The target is a universal stress protein.

Target sequence: MFKTILVAIDGSRSAERALDQAIDIARAMQSRIEVLHITVDPDFLFDTSVLAPMEIRNRMIERGKKVLNVADERLRAAGVTHRATLLEESATPGQVPSVICMHADATNADLIVMGTHGLRGIRRLVLGSAAEGVIRQTAKPVLLVKSELPE

Starting nanobody, numbered sequentially along its chain: QVQLQESGGGLVQAGDSLRLSCTTSGSFFRFFTFGWFRQAPGEEREFGASISSRGSTNYADSVKGRFTISRDNAKNTVYLQMNSLKAEDTAVYYCAAALGRISSREDEYNYWGQGTQVTVSS

Predicted complex (target, then binder):
Amino acid sequence: MFKTILVAIDGSRSAERALDQAIDIARAMQSRIEVLHITVDPDFLFDTSVLAPMEIRNRMIERGKKVLNVADERLRAAGVTHRATLLEESATPGQVPSVICMHADATNADLIVMGTHGLRGIRRLVLGSAAEGVIRQTAKPVLLVKSELPE
Amino acid sequence: QVQLQESGGGLVQAGDSLRLSCTTSGSFFRFFTFGWFRQAPGEEREFGASISSRGSTNYADSVKGRFTISRDNAKNTVYLQMNSLKAEDTAVYYCAAALGRISSREDEYNYWGQGTQVTVSS
């Protein structure tokens, strides 16, 4: 049971706790972890942030690399077999659940672990849009991990 | 479900050109890095060429200058243009895809086509 665990992370507190939970499970069951970070298009600003669109994209990629490097260090320290994947081509927020589910299928994950909210989660909702979308799209078990409030 | 389908293989003479195509199902094409790998009978599968989601390319030394990988996001298609073909290019050619960065390592690709045979006679 739970041979391959997919963990979606974005640097948020709930995603960090999701990784903690996934590490505990993987150590108990000798699972491998597939860690995924999805670069997400920034919300469109109504200002003139057209200055250096390539630079913004590169900064988001670099941030994603840092998020994954932290996860890599923690997984290595925990002795968990793993692979990290960065989606460099930006997804829209609406595409995020589908990418997570697609990668879970591709890696034959038998558990998806993720935070209940992302970096810009809507505080009053029970779930963020990524978590809600994943639950609607997959038949695989999903473990949702809350952050301690406030987030 | 992402599926890859190669086409364009066949029997050609040394010195000829051939263009392979790889199509994907679904709407995720633009996120993928694609690679072309090949396997001659009795040999291990080897890297040929790859193209990132952002269009960067990488080639094995054995095909550099003769093969060109390209992608058409509007048609969800990756191409491998093979020029100046040699008998040693005879192999089954596989299209592969992955999320993430460009790679020459086959174990970094998650999606694989069924392969298309290319035979180069002298």

All structures and binding effects described here come from computation, and none has been measured.

## Design 1

We begin with Phe31→Lys + Arg54→Tyr. The binder's Phe31, in CDR1, rests against target Leu87, Glu89, Ala91, Gln95 and Val99. Its Arg54, in CDR2, hydrogen-bonds to target Asn58 and touches Ile61.

In this model, the pair appears to leave the binder far worse at binding, with no reliable bound arrangement. Putting charged lysine on a largely nonpolar patch is a plausible cause, though the substitutions cannot be judged separately. The starting design remains our template, the best design so far.

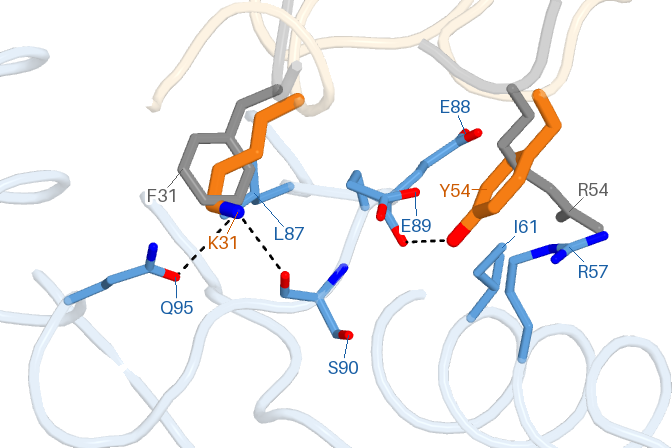
Phe31→Lys + Arg54→Tyr, with old side chains gray, new ones orange and target residues, including Ile61, Leu87 and Glu89, blue. Dashes in these pictures mark polar contacts in a single prediction; the text counts only contacts that most of the models share.

## Design 2

Next comes Arg30→Tyr + Phe31→His. Binder Arg30 forms a salt bridge with target Glu89 and hydrogen-bonds to Gln95 and the Ser90 backbone, beside the patch Phe31 covers.

Predicted affinity is far lower than the template's, and the binder's placement becomes uncertain. Tyrosine cannot replace arginine's charge, and histidine is more polar than phenylalanine, so either could be responsible.

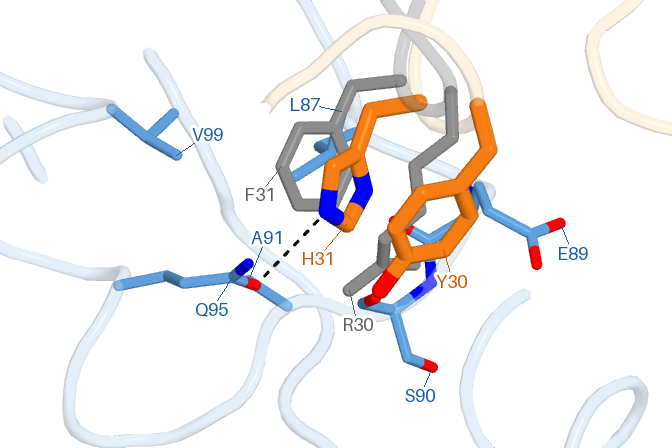
Arg30→Tyr + Phe31→His beside target Leu87, Glu89, Ser90 and Gln95.

## Design 3

Arg30→Tyr + Leu99→Arg alters the partner of target Glu89 together with a CDR3 leucine that lies against target Leu87, Met102 and His103.

When the pair is modeled, the complex is greatly destabilized, and no dependable contacts can be read. Losing a salt bridge, forcing a charge into nonpolar packing, or both may explain this.

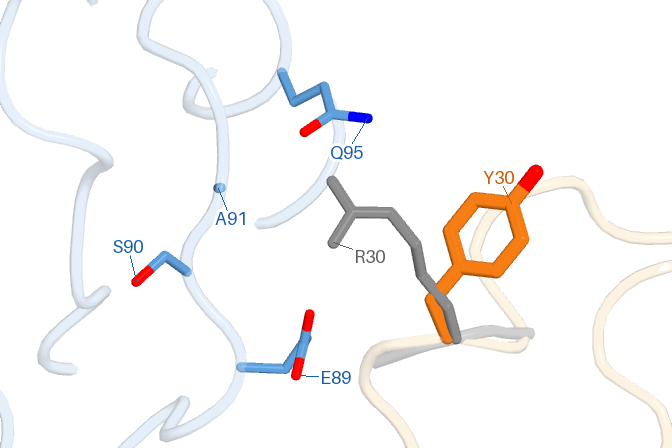
Arg30→Tyr, overlaid on the template's pose, near target Glu89, Ser90 and Gln95.

## Design 4

Ser53→Arg enlarges a CDR2 residue that only grazes target Glu89.

Following this substitution, the complex shows severely impaired predicted binding. Yet Arg53 gains a salt bridge with target Glu88 and leans on Glu89, while binder Tyr111 gains packing against target Met102. Meanwhile binder Phe31 loses target Val99, and Arg54 loses its bond to target Asn58. The larger side chain may shift the binder off its preferred seat: a new salt bridge does not guarantee a gain.

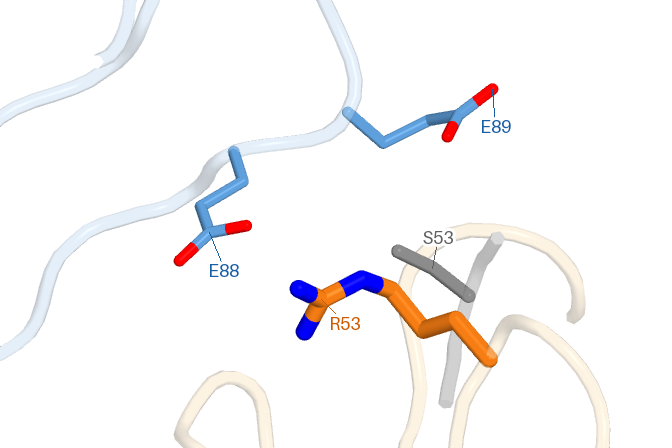
Ser53→Arg with target Glu88 and Glu89.

## Design 5

Asp107→Leu changes a CDR3 residue whose backbone hydrogen-bonds to target Arg83.

Should it be made, recognition of the target is expected to continue about unaltered. Leu107 only brushes Arg83, while binder Arg54 gains a salt bridge with target Glu88. These changes may offset each other, or both may matter little. The template stays.

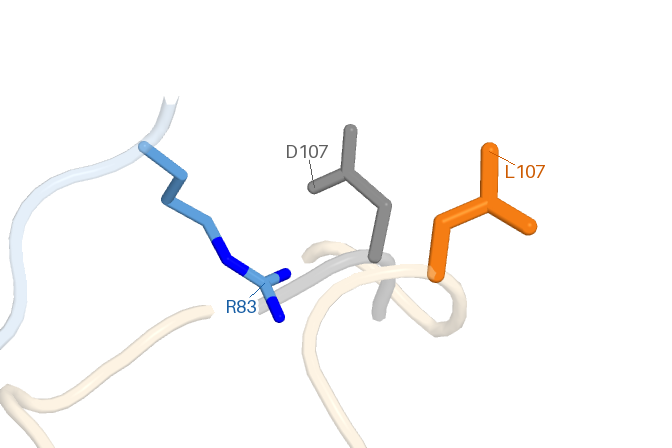
Asp107→Leu beside target Arg83.

## Design 6

Arg30→Tyr + Phe31→Lys replaces both the arginine paired with target Glu89 and the ring lying on target Leu87 and Val99.

The modeled binder appears far worse at binding and has no trustworthy position on the target. Removing polar anchoring and nonpolar packing together probably costs too much, although the share of each is unknown.

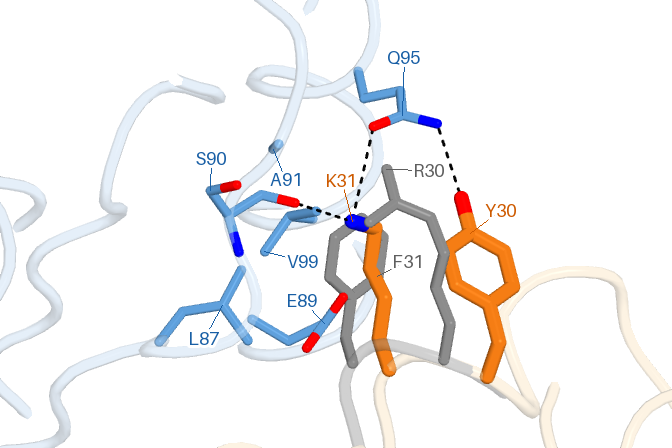
Arg30→Tyr + Phe31→Lys near target Leu87, Glu89, Gln95 and Val99.

## Design 7

Ala98→Arg + Glu106→Pro changes two CDR3 residues, neither in lasting contact with the target.

This variant's predicted affinity is higher, and it becomes the template. Neither new residue makes a persistent contact, so contacts do not explain the gain. Proline might restrain the loop, but neither substitution is tested alone.

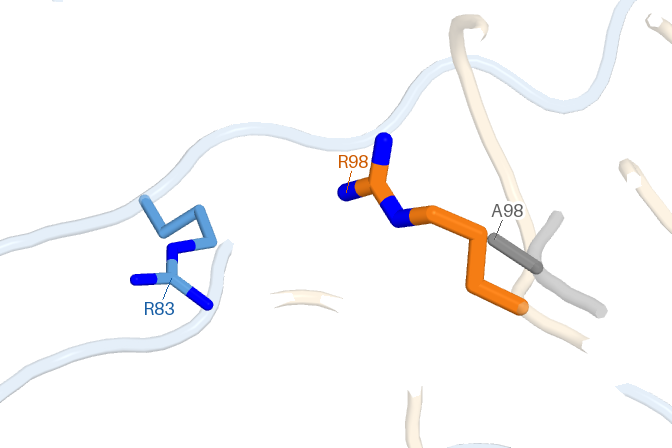
Ala98→Arg with target Arg83.

## Design 8

Ser103→Val + Asn110→Asp also lies in CDR3. Binder Ser103 has no stable partner on the target, whereas Asn110 touches target Ala106 and hydrogen-bonds to its backbone.

When these substitutions are modeled, the complex is stabilized, and both are carried forward. Asp110 still touches Ala106 and forms a salt bridge with target Arg83, which also gains a hydrogen bond from the backbone of binder Glu108. Val103 makes no regular contact. Charge pairing is the likelier explanation, though this design does not isolate it.

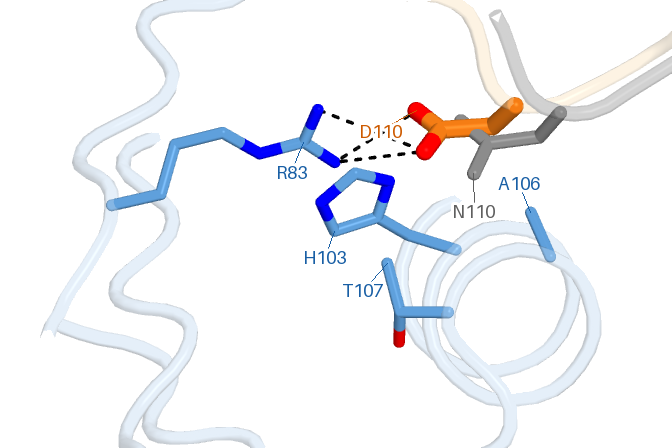
Asn110→Asp among target Arg83, His103, Ala106 and Thr107.

## Design 9

Now consider Glu108→Leu + Tyr111→Glu. Binder Glu108 holds target Arg83 through a backbone hydrogen bond and a salt bridge. Tyr111, at the end of CDR3, hydrogen-bonds to the backbone of target Met102 and touches Ala106.

Following these substitutions, computed binding is severely impaired, with no well-defined complex. One removes an acid near Arg83 and the other puts an acid beside a nonpolar surface; either could contribute. Neither is kept.

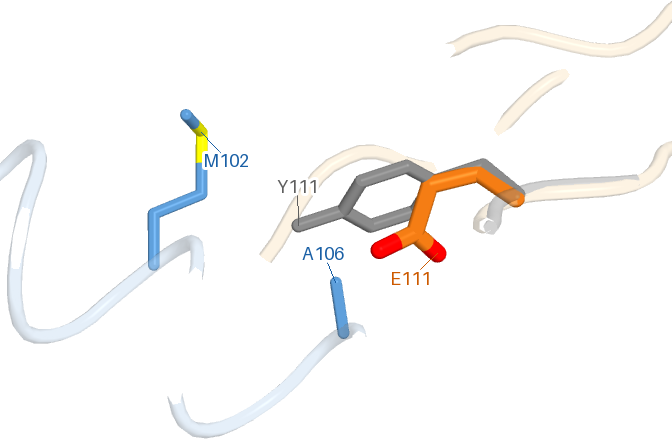
Tyr111→Glu, overlaid on the template's pose, with target Met102 and Ala106.

## Design 10

Phe31→Met changes only the CDR1 ring that contacts target Leu87, Glu89, Ala91, Gln95 and Val99.

Should it be made, recognition is predicted to deteriorate, so the template keeps phenylalanine. Met31 retains Leu87, Ala91 and Val99 but loses Glu89 and Gln95, and binder Arg54 loses its bond to target Asn58. Being nonpolar seems insufficient here: a broad, rigid ring probably covers the patch better than a flexible chain.

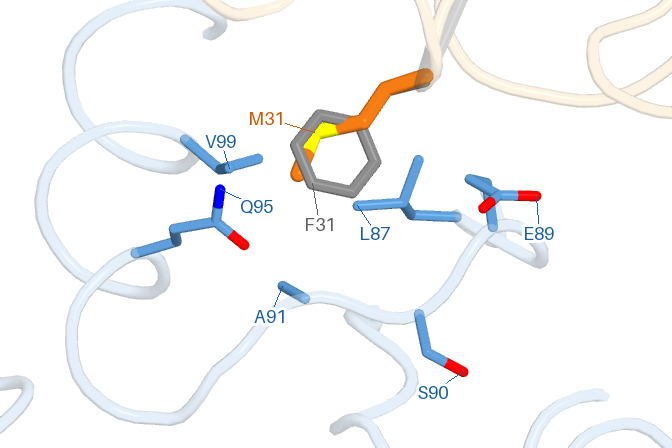
Phe31→Met with target Leu87, Glu89, Ala91, Gln95 and Val99.

## Design 11

Ser56→Asp adds a charge at a CDR2 position with no consistent target contact.

In this model, it appears to leave the binder no better or worse at binding, and it is not adopted. Asp56 likewise finds no partner, and probably stays in contact with solvent.

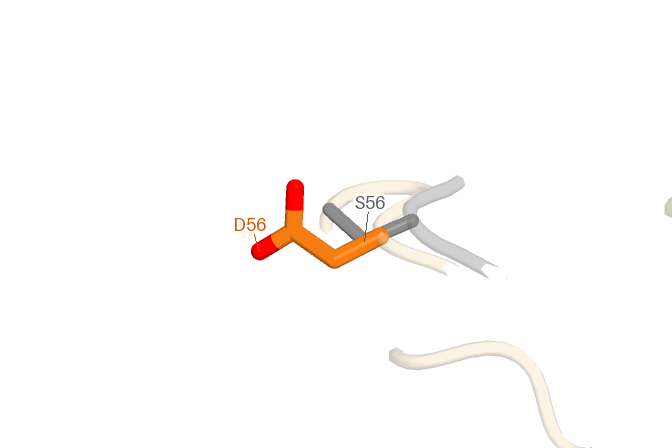
Ser56→Asp, with no target residue near enough to draw.

## Design 12

Tyr111→Val shortens the binder side chain that reaches the backbone of target Met102 and rests on Ala106.

Predicted affinity is higher than the template's, and Val111 is carried forward. It keeps the Ala106 contact but gives up the hydrogen bond, and binder Arg54 loses its bond to target Asn58. Both bonds therefore seem dispensable. A compact, uncharged side chain may fit more easily here, but the contacts alone do not account for the gain.

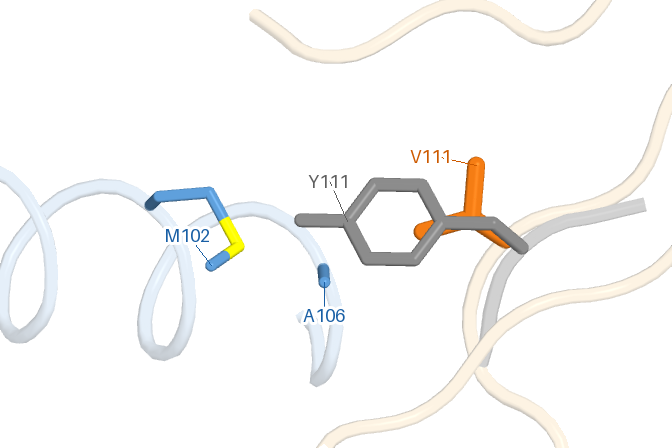
Tyr111→Val beside target Met102 and Ala106.

## Design 13

Asp110→Ala trims the CDR3 residue that pairs with target Arg83 and touches Ala106.

When it is modeled, the complex is greatly destabilized, so aspartate stays. Ala110 still touches Ala106, but the salt bridge is gone. This single substitution suggests that the acidic group matters greatly, which fits the gain in design 8.

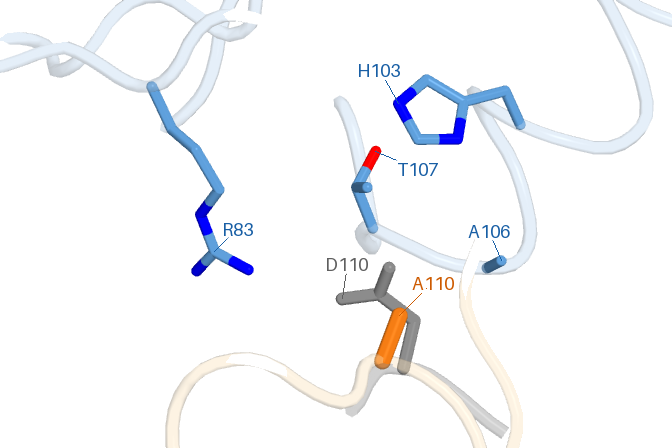
Asp110→Ala among target Arg83, His103, Ala106 and Thr107.

## Design 14

Val103→Thr puts a similarly shaped but more polar residue at a CDR3 position without lasting target contact.

Following it, predicted binding is essentially unchanged, and the template keeps valine. Thr103 makes no stable contact either. Binder Glu108 loses its salt bridge with target Arg83, suggesting that this bridge matters less than the one from Asp110.

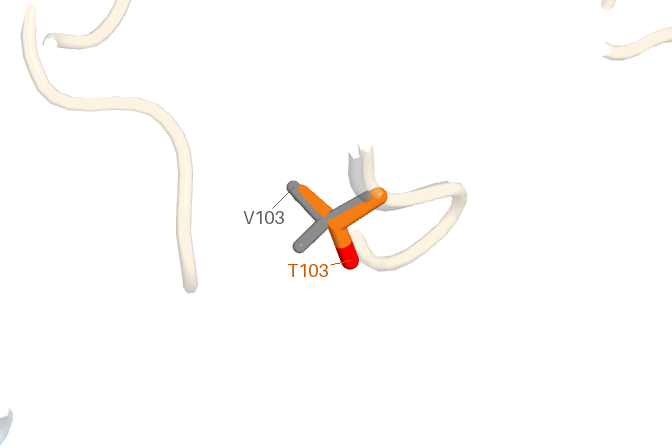
Val103→Thr, with no target residue close enough to show.

## Design 15

Arg30→Tyr + Leu99→Arg returns, now on the current template. Binder Arg30 still engages target Glu89, Ser90 and Gln95, and Leu99 still lies against target Leu87, Met102 and His103.

Should the pair be made, recognition is expected to deteriorate sharply, and again the binder cannot be placed reliably. The CDR3 gains apparently cannot compensate for disturbing these sites, and the template stands.

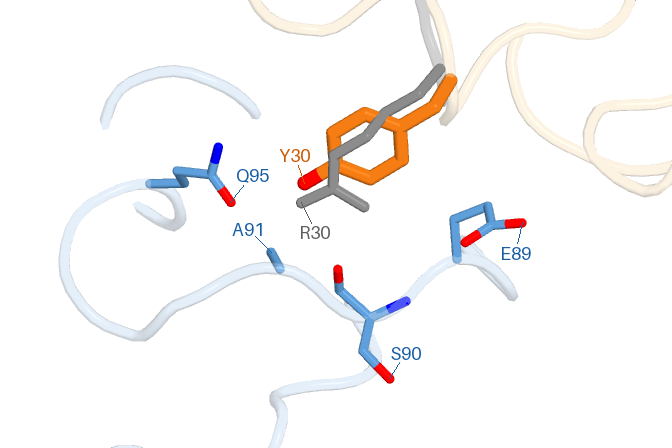
Arg30→Tyr, superimposed on the template's pose, near target Glu89, Ser90 and Gln95.

## What the predictions favor

The best overall is design 12, carrying Ala98→Arg + Ser103→Val + Glu106→Pro + Asn110→Asp + Tyr111→Val. It is predicted to bind far better than the start, with a confidently modeled interface.

Final sequence: QVQLQESGGGLVQAGDSLRLSCTTSGSFFRFFTFGWFRQAPGEEREFGASISSRGSTNYADSVKGRFTISRDNAKNTVYLQMNSLKAEDTAVYYCAARLGRIVSRPDEYDVWGQGTQVTVSS

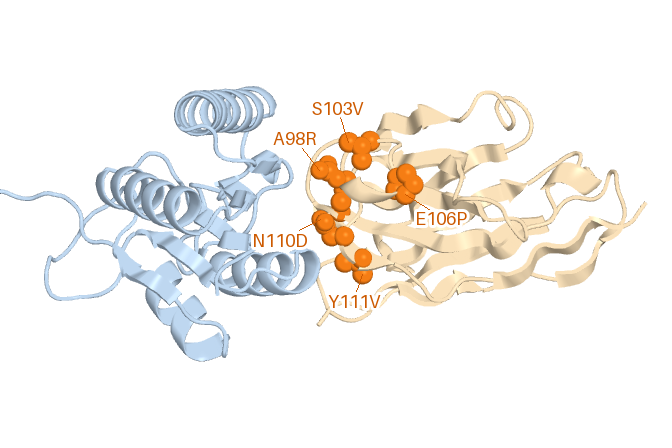
The final complex, with the target pale blue, the binder pale orange and side chains that differ from the start as orange spheres.

The predictions favor a nonpolar center on the binder, covering target Leu87, Val99 and Met102. Binder Phe31 and Leu99 supply it, along with the untested Val2, Phe28 and Phe32. At position 31, phenylalanine is preferred to methionine. Nearby, compact Val111 is preferred to tyrosine against target Ala106.

Around that center, they favor complementary charges: binder Asp110 facing target Arg83, and binder Arg30 facing target Glu89. The evidence for Asp110 is direct, whereas Arg30 and Leu99 are changed only in pairs. The separate contributions of binder Arg98, Val103 and Pro106 are unresolved, and Arg98 even ends up near the like-charged target Arg83.

The predictions argue against a bulky arginine at binder position 53 and against removing the acid at 110. Less certainly, because the substitutions come in pairs, they also argue against losing Arg30, placing polar or charged residues at 31, or placing charges at 99 or 111.